Designing an antibody against a DUF6193 family protein

The target was a DUF6193 family natural product biosynthesis protein from Streptomycetaceae.

Target sequence: MTIDGMDGERDREWRAALGAWRPPHKAGDWASPAMWRLLQLAVDEPVLRALFPWTSMNELHVSTTGDFRDYRSESFPAISASASGFVVMAHPWGLEHVVLETSDPVAALACMVRLMEDRLPAP

The site spanned helices, strands and loops, with a mixture of aromatic, aliphatic, polar and charged side chains. The binder was an antibody Fv, with heavy and light variable domains.

Starting sequences: VH: EVQLVESGAEVKKPGASVKVSCKASGYTFTRYPITWVRQAPGQGLEWMGWIYAYLGVTNYAQRLQGRVTMTTDTSTSTAYMELRSLRSDDTAVYYCARIAKDDDVPPGIYFDPWGQGTLVTVSS VL: DIQMTQSPSSLSASVGDRVTITCRASQSIYPFLNWYQQKPGKAPKLLISAATTLQSGVPSRFSGSGSGTDFTLTISSLQPDDFATYYCQQALGQDFTFGQGTKLEIK

Predicted complex (target, then binder):
Amino acid sequence: MTIDGMDGERDREWRAALGAWRPPHKAGDWASPAMWRLLQLAVDEPVLRALFPWTSMNELHVSTTGDFRDYRSESFPAISASASGFVVMAHPWGLEHVVLETSDPVAALACMVRLMEDRLPAP
Amino acid sequence: EVQLVESGAEVKKPGASVKVSCKASGYTFTRYPITWVRQAPGQGLEWMGWIYAYLGVTNYAQRLQGRVTMTTDTSTSTAYMELRSLRSDDTAVYYCARIAKDDDVPPGIYFDPWGQGTLVTVSS
Amino acid sequence: DIQMTQSPSSLSASVGDRVTITCRASQSIYPFLNWYQQKPGKAPKLLISAATTLQSGVPSRFSGSGSGTDFTLTISSLQPDDFATYYCQQALGQDFTFGQGTKLEIK
């Protein structure tokens, strides 16, 4: 792997995120099946694949860096996943700015990508 | 000012249930999860679970699964924790806390503020 | 579950001493670690979030360091108000777990 060093690091983080949510899931787990389904689609989305994923509780986040010291410079959209569906928020833990609620993870990811394109620097 | 105020101390017999309340003020209740943490006398902090009122979802600590129920009443900004089938080793102070975050940077997720704690004593 | 192991479990020190308390996670938690202080009969108080971020109103003699699996809380010069129990907490996983605590006592 390794067009450059960042590609290798991103691949590792995507594998780690997928591994963290991979079945089997414990009985009564309301979030893990939805998070797993979302991540399987997210890893193939070109805009998100070029970013570093991370998860907390039942939310999928992305960052331009794998270095935690730089995380504070970003306010990217996030997706909350559960058995009740997917909630796209304008920023992490941002229930004051819900952009979309949907049962369709493809629609949620498409919404997240559109929000990301307004926030990423131009090539 | 963000505040969490818990219900008063309780004395219960083994086999009973207890329901502790946690009334929130000073912020939009549904925007942040409420978590519960207990502390047996002389012991450390044990995370019990959280409830996220906006999503209507809960996540419970595995060892309490089946005995704990967390609910909210959004009209009164109040969270509840019910622990059933009480045993003497459930004697503890029960804290509620808000799961909060730094506004613009995801790494700053933490418990702040905390309620004052509710002593639940289980004795025969 | 992500397990958090604190060391030492208790520590005796004098006013003016430099004290370090360590916390180890069973897997990488990046910087997603918090430190809390608790005094008898009181709720825990947040000191440090994200491994290094000092909370408003917390004296500058407190500092946090580390990333990945190994984290340290340092008190550069102990004051009487600092004798308490300290807890680390991981904030990465779905199950927010605490270290077992470090009781800091006056020598």
């Amino acid at each position: 792997m390794t067009i450059d060093g960042m590609d290798g690091e991103r691949d590792r983080e995507w594998r780690a995120a997928l591994g963290a949510w991979r079945p089997p899931h414990k009985a009564g787990d309301w979030a893990s099946p939805a998070m797993w389904r979302l991540l399987q689609l997210a890893v193939d989305e070109p805009v998100l694949r070029a970013l570093f994923p991370w998860t907390s509780m039942n939310e999928l986040h992305v960052s331009t860096t794998g270095d935690f010291r730089d995380y504070r410079s970003e306010s990217f959209p996030a997706i909350s996943a559960s058995a009740s569906g997917f909630v796209v928020m304008a920023h992490p833990w941002g229930l004051e700015h819900v952009v979309l609620e949907t049962s369709d993870p493809v629609a949620a990811l498409a919404c997240m990508v559109r929000l990301m394109e307004d926030r990423l620097p131009a090539p | 000012e963000v505040q969490l105020v818990e219900s008063g101390a309780e004395v219960k017999k083994p086999g009973a249930s207890v329901k502790v309340s946690c009334k929130a003020s000073g912020y939009t209740f549904t925007r942040y999860p409420i978590t519960w943490v207990r502390q047996a006398p002389g012991q450390g902090l044990e995370w019990m679970g959280w409830i996220y009122a906006y999503l209507g979802v809960t996540n419970y600590a595995q060892r309490l699964q089946g005995r704990v129920t967390m609910t909210t009443d959004t009209s009164t900004s109040t969270a509840y924790m019910e622990l059933r089938s009480l045993r003497s080793d459930d004697t503890a102070v029960y804290y509620c806390a808000r799961i909060a975050k730094d506004d613009d940077v995801p790494p700053g997720i933490y418990f702040d503020p905390w309620g004052q704690g509710t002593l639940v004593t289980v004795s025969s | 579950d992500i397990q958090m192991t604190q060391s030492p479990s208790s520590l005796s020190a004098s006013v003016g001493d430099r004290v370090t308390i360590t916390c180890r996670a069973s897997q990488s938690i990046y910087p997603f670690l918090n430190w809390y202080q608790q005094k008898p009969g009181k709720a825990p108080k947040l000191l440090i979030s994200a491994a290094t971020t000092l909370q408003s109103g917390v004296p500058s003699r407190f500092s946090g360091s580390g990333s990945g699996t190994d984290f340290t809380l340092t008190i550069s010069s102990l004051q009487p108000d600092d004798f308490a129990t300290y807890y680390c907490q991981q904030a990465l996983g779905q199950d927010f777990t605490f270290g077992q605590g470090t009781k800091l006592e006056i020598k």

Residues are numbered sequentially along each chain, not by an antibody convention. All structures and binding outcomes here were computed rather than measured. Each trial modified the working design, meaning the best one so far.

Trial 1. Light Gln94Glu added a negative charge to CDR-L3. The starting design had no reliable placement on the target, so the glutamine had no assignable contacts. Relative to that design, the mutant was predicted to bind worse and was dropped. It could not be placed either, leaving the result unexplained.

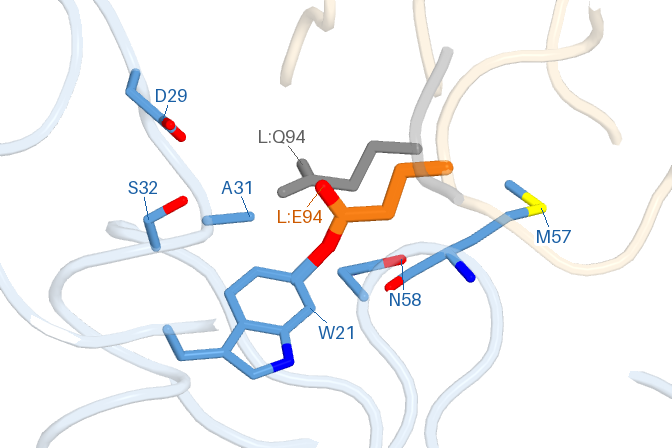
Light Gln94Glu, with the old side chain gray, the new one orange and target residues, including Trp21, Asp29 and Met57, blue. Throughout, dashed lines are the polar contacts of just the one model drawn; the text follows the consensus of the predictions, so the two can differ.

Trial 2. Heavy Tyr52Arg replaced a CDR-H2 tyrosine whose contacts were likewise unknown. This form was predicted to grip the target far more tightly and became the working design. The antibody now had a defined position, with the arginine lying against target Met57, hydrogen bonding to Asn58 and forming a salt bridge with Glu59. A long, positive side chain engaging three consecutive residues probably supplied an anchor.

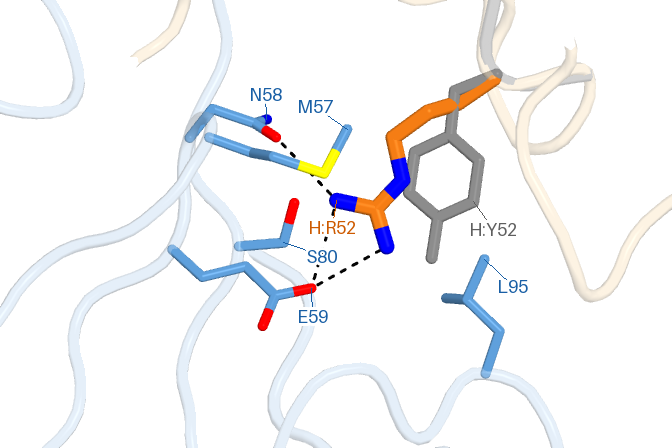
Heavy Tyr52Arg beside target Met57, Asn58 and Glu59.

Trial 3. Heavy Arg52Tyr, heavy Thr58Val and light Gln94Arg came together. The arginine had held target residues 57 to 59, the threonine had grazed Trp30, and the glutamine had contacted Trp21, Met57 and Ser32. The modelled interface was less stable, and the set was discarded. Light Arg94 paired with target Asp29, and the heavy Val58 backbone bonded to target Trp30, but heavy Tyr52 only brushed the surface. The gains apparently could not replace the anchor.

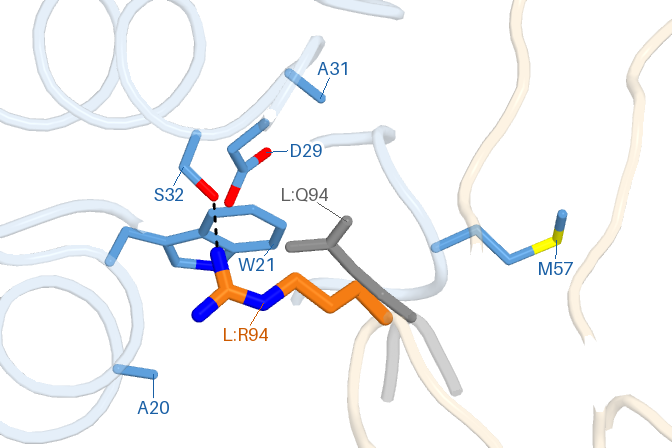
Light Gln94Arg near target Trp21, Asp29 and Ser32.

Trial 4. Light Gly93Ala added a methyl group to a CDR-L3 residue in faint contact with target Met57. Predicted binding was far worse than for the working design, so glycine stayed. The antibody no longer had a reliable placement. Glycine may allow a backbone shape or close approach that other residues cannot.

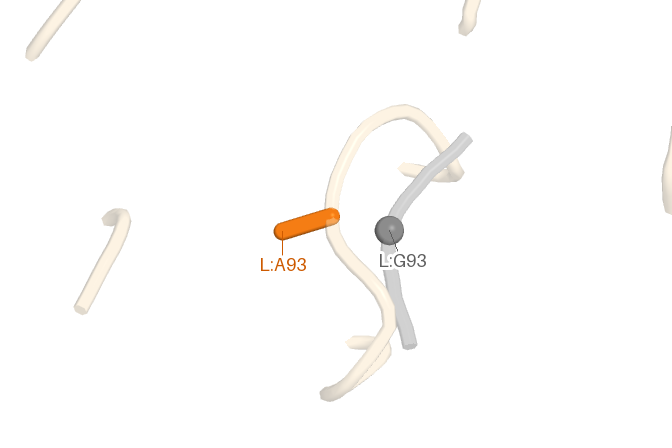
Light Gly93Ala, with no target residue near enough to draw.

Trial 5. Heavy Gly56Val, light Ala91Ser and light Phe96Thr changed residues that had, respectively, grazed target Trp30, grazed Ser56 and rested on Met57. This form was predicted to hold less tightly and was set aside. The antibody shifted, none of the new residues made steady contact, and heavy Tyr54 lost target Val87 and Glu101. Removing the ring from the methionine was a plausible cause, though it was not tested alone.

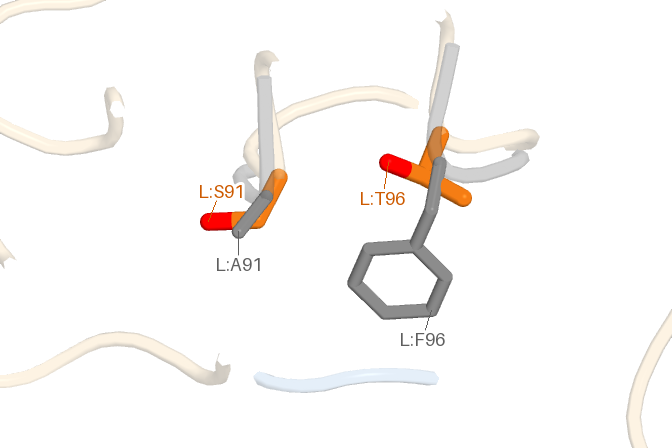
Light Phe96Thr and Ala91Ser, with the old binder overlaid on the new pose and no target residue near enough to draw.

Trial 6. The heavy chain received Leu55Phe, Lys101Tyr and Ile109Val. On the target, the leucine had touched Ser84 and the isoleucine Met57 and Trp93. The lysine had leaned on Trp93, bonded to the Pro92 and Trp93 backbone, and paired with Glu96. The computed interface was more stable, and all three mutations were kept. Heavy Phe55 reached target Ser80, Val87 and Leu95, while heavy Tyr101 and Val109 stayed against target Trp93. Broader hydrophobic contact may have outweighed the lost salt bridge, but no single mutation could be credited.

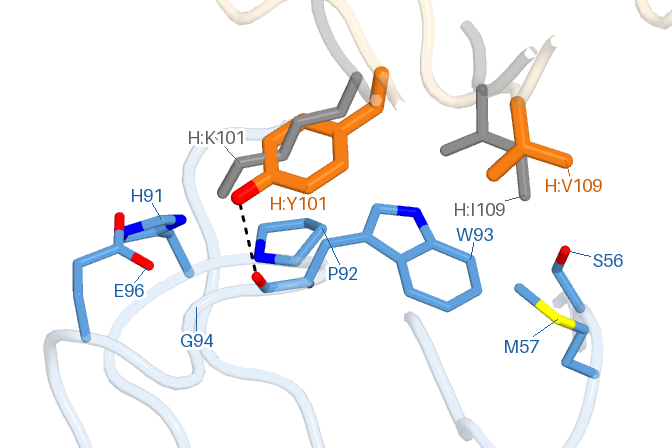
Heavy Lys101Tyr and Ile109Val around target Met57, Trp93 and Glu96.

Trial 7. Heavy Ile99Val accompanied light Ala91Thr and Gln94Glu. The isoleucine had touched target Met57, the glutamine Trp21 and Met57, and the alanine nothing consistently. The variant was expected to bind far worse than the working design and was rejected. Light Glu94 paired with target Lys26 but sat near the negative Asp29, and light Gly93 lost its backbone hydrogen bond to target Met57. Charge repulsion may have contributed, consistent with trial 1.

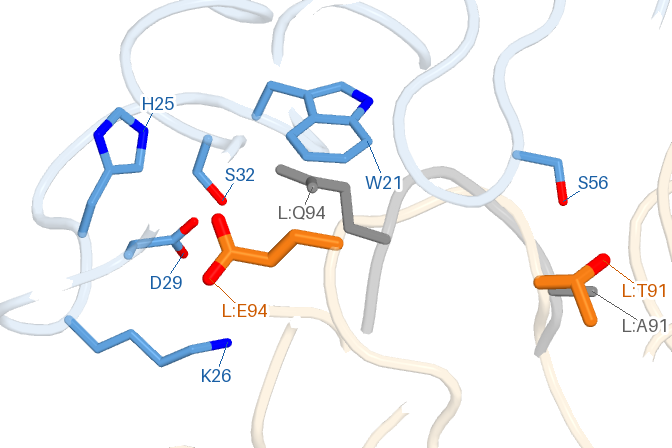
Light Gln94Glu and Ala91Thr near target Lys26, Asp29 and Ser56, with the old binder overlaid on the new pose.

Trial 8. Heavy Arg31Tyr, heavy Tyr101Lys and light Gln94Lys replaced residues touching, respectively, target Glu96, Trp93, and both Trp21 and Met57. The predicted grip was about as tight as before, so the working design stood. Heavy Lys101 and light Lys94 formed salt bridges with target Glu96 and Asp29, while heavy Asn59 and Tyr60 lost hydrogen bonds to target Lys26. These changes may have cancelled, and exposed salt bridges often add little because water already satisfies the charges.

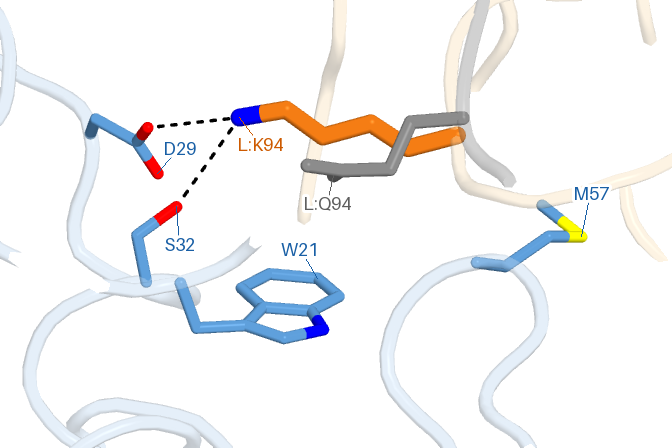
Light Gln94Lys with target Trp21, Asp29, Ser32 and Met57.

Trial 9. Heavy Val57Ser and Tyr101Trp were combined with light Gly93Pro. The valine had rested on target Ala31 and Ser82 and the tyrosine on Trp93, while the glycine had shared a backbone hydrogen bond with Met57. The interface was predicted to be far less stable, and nothing was kept. No dependable placement remained. Proline restricts the backbone and lacks an amide hydrogen, making it a likely cause given trial 4, although the other mutations could have contributed.

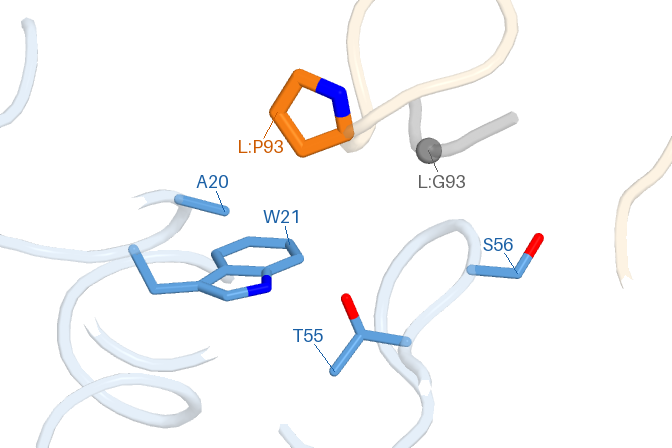
Light Gly93Pro near target Trp21, Thr55 and Ser56.

Trial 10. Heavy Tyr54Phe and Tyr101Phe removed two hydroxyls, alongside light Pro31Val. Heavy Tyr54 had touched target Leu95 and bonded to Glu101, heavy Tyr101 had bonded to the target Trp93 backbone, and the proline had touched target Phe68. Relative to the working design, predicted binding improved, and all three were carried forward. Both hydrogen bonds disappeared, but heavy Phe101 now contacted target Met57 as well as Trp93. Heavy Phe54 and light Val31 kept their hydrophobic partners, and light Tyr30 gained a bond to target Glu13. Nonpolar rings may suit these surfaces better, though the effects were not separated.

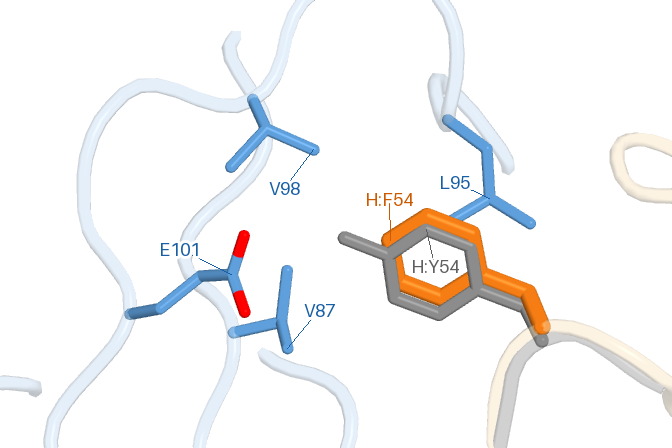
Heavy Tyr54Phe beside target Val87, Leu95 and Glu101.

Trial 11. Heavy Arg31Tyr, Phe101Ala and Val105Asp came next. The arginine had touched target Glu96, the phenylalanine Met57 and Trp93, and the valine Tyr71 and Arg72. This form had a far weaker computed grip and was dropped. Heavy Ala101 no longer reached target Met57, and heavy Asp105 kept the valine's neighbours without forming a salt bridge. Since Arg31Tyr also appeared in the neutral trial 8, the missing ring and added charge were likelier causes.

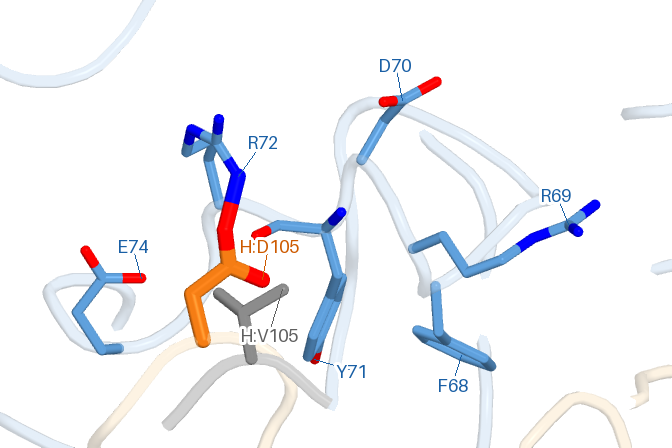
Heavy Val105Asp near target Asp70, Tyr71, Arg72 and Glu74.

Trial 12. Heavy Arg31Asn and Phe55Gln joined light Gly93Val. The arginine had touched target Glu96, the phenylalanine had covered Ser80, Val87 and Leu95, and the glycine had bonded to Met57. The modelled interface was far less stable, so the working design remained. Heavy Gln55 touched only target Ser84, heavy Asn31 made marginal contact, and light Val93 had no lasting partner. Both the uncovered hydrophobic patch and the lost glycine plausibly mattered.

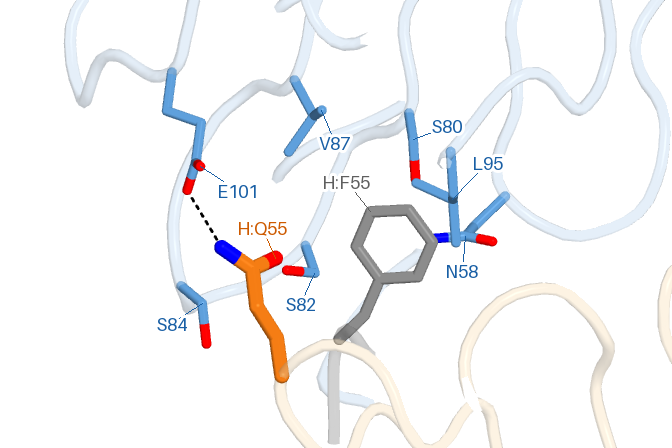
Heavy Phe55Gln among target Ser80, Ser84, Val87 and Leu95.

Trial 13. Heavy Ile99Tyr enlarged a CDR-H3 residue that had only skimmed target Met57. It was predicted to bind far worse than the working design and was rejected. The tyrosine pressed against target Met57 and bonded to Ser56, but heavy Phe101, Asp103 and Pro107 lost contact with target Met57, Trp93 and Phe68, respectively. Its bulk probably displaced the rest of the loop, costing more than it gained locally.

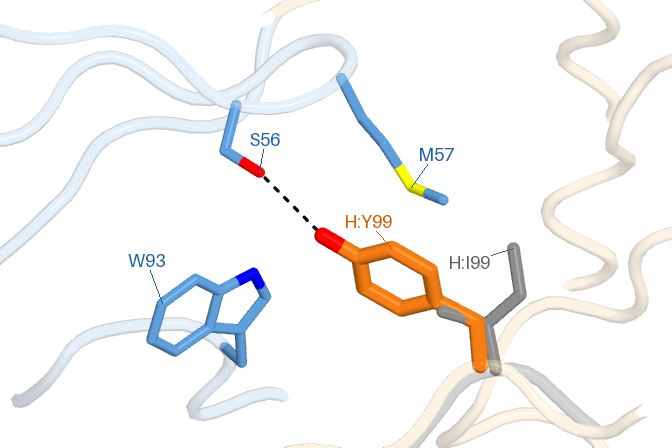
Heavy Ile99Tyr with target Ser56, Met57 and Trp93.

Trial 14. Heavy Pro33Ala and Asp102Glu came with light Phe32Glu. The proline had rested on target Met57, the aspartate had brushed Trp93, and the phenylalanine had lain against Trp54 and Phe68. This form was expected to grip less tightly and was not kept. Heavy Ala33 retained its contact, heavy Glu102 had no steady one, and light Glu32 only grazed target Phe68. A carboxylate was probably a poor replacement for a ring among aromatic neighbours.

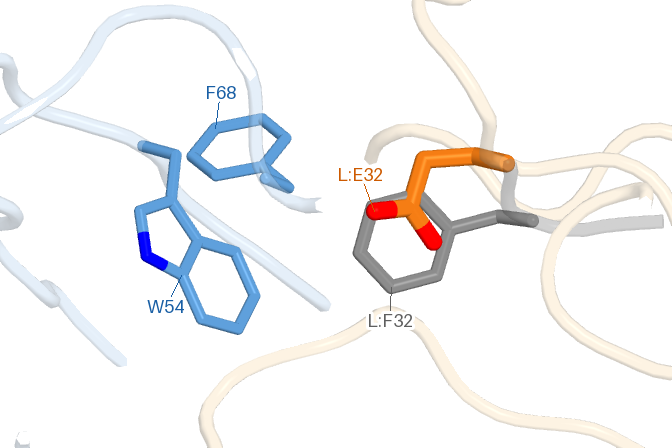
Light Phe32Glu beside target Trp54 and Phe68.

Trial 15. Heavy Arg31Asn, heavy Arg52Tyr and light Gln94Pro changed residues touching, respectively, target Glu96, residues 57 to 59, and both Trp21 and Met57. The predicted interface was less stable, and the set was discarded. Both new heavy residues settled on target Leu95, while the proline kept only Trp21. Losing the arginine's interactions and the light Gly93 backbone bond likely contributed.

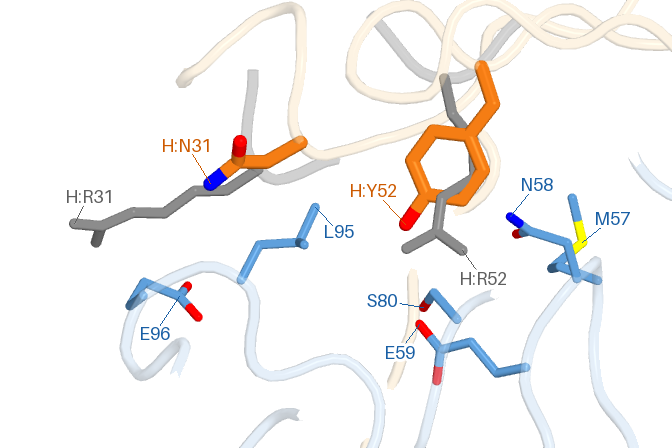
Heavy Arg52Tyr and Arg31Asn near target Met57, Glu59, Leu95 and Glu96.

The best design overall came from trial 10 and was predicted to bind far better than the start, with a confidently modelled interface. It carried heavy Tyr52Arg, Tyr54Phe, Leu55Phe, Lys101Phe and Ile109Val, plus light Pro31Val.

Final sequences: VH: EVQLVESGAEVKKPGASVKVSCKASGYTFTRYPITWVRQAPGQGLEWMGWIRAFFGVTNYAQRLQGRVTMTTDTSTSTAYMELRSLRSDDTAVYYCARIAFDDDVPPGVYFDPWGQGTLVTVSS VL: DIQMTQSPSSLSASVGDRVTITCRASQSIYVFLNWYQQKPGKAPKLLISAATTLQSGVPSRFSGSGSGTDFTLTISSLQPDDFATYYCQQALGQDFTFGQGTKLEIK

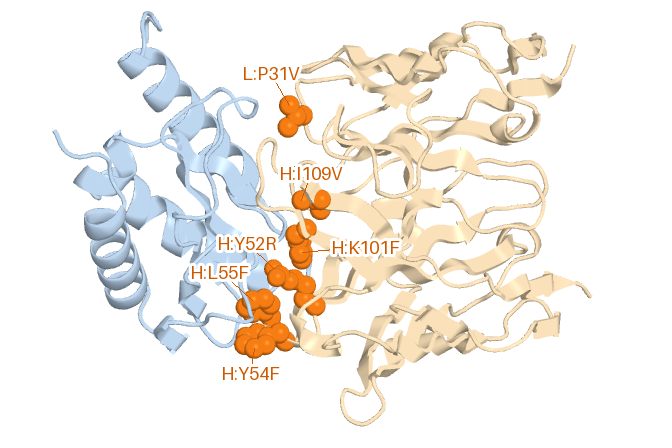
The final complex, with the target pale blue, the binder pale orange and side chains that differ from the start as orange spheres.

Above all, the predictions favored arginine at heavy 52, facing target Met57, Asn58 and Glu59, and glycine at light 93, against the target Met57 backbone. Single mutations supported both choices, as well as isoleucine over the bulkier tyrosine at heavy 99.

Grouped mutations suggested a preference for hydrophobic contact around that core: heavy Phe101 across target Met57 and Trp93, heavy Phe54 and Phe55 around target Leu95, heavy Val105 against target Tyr71, light Phe32 on target Trp54 and Phe68, and light Phe96 on target Met57. The predictions disfavored sets that put small or polar residues in place of these, as well as glutamate at light 94 and new polar bonds gained at the expense of the core.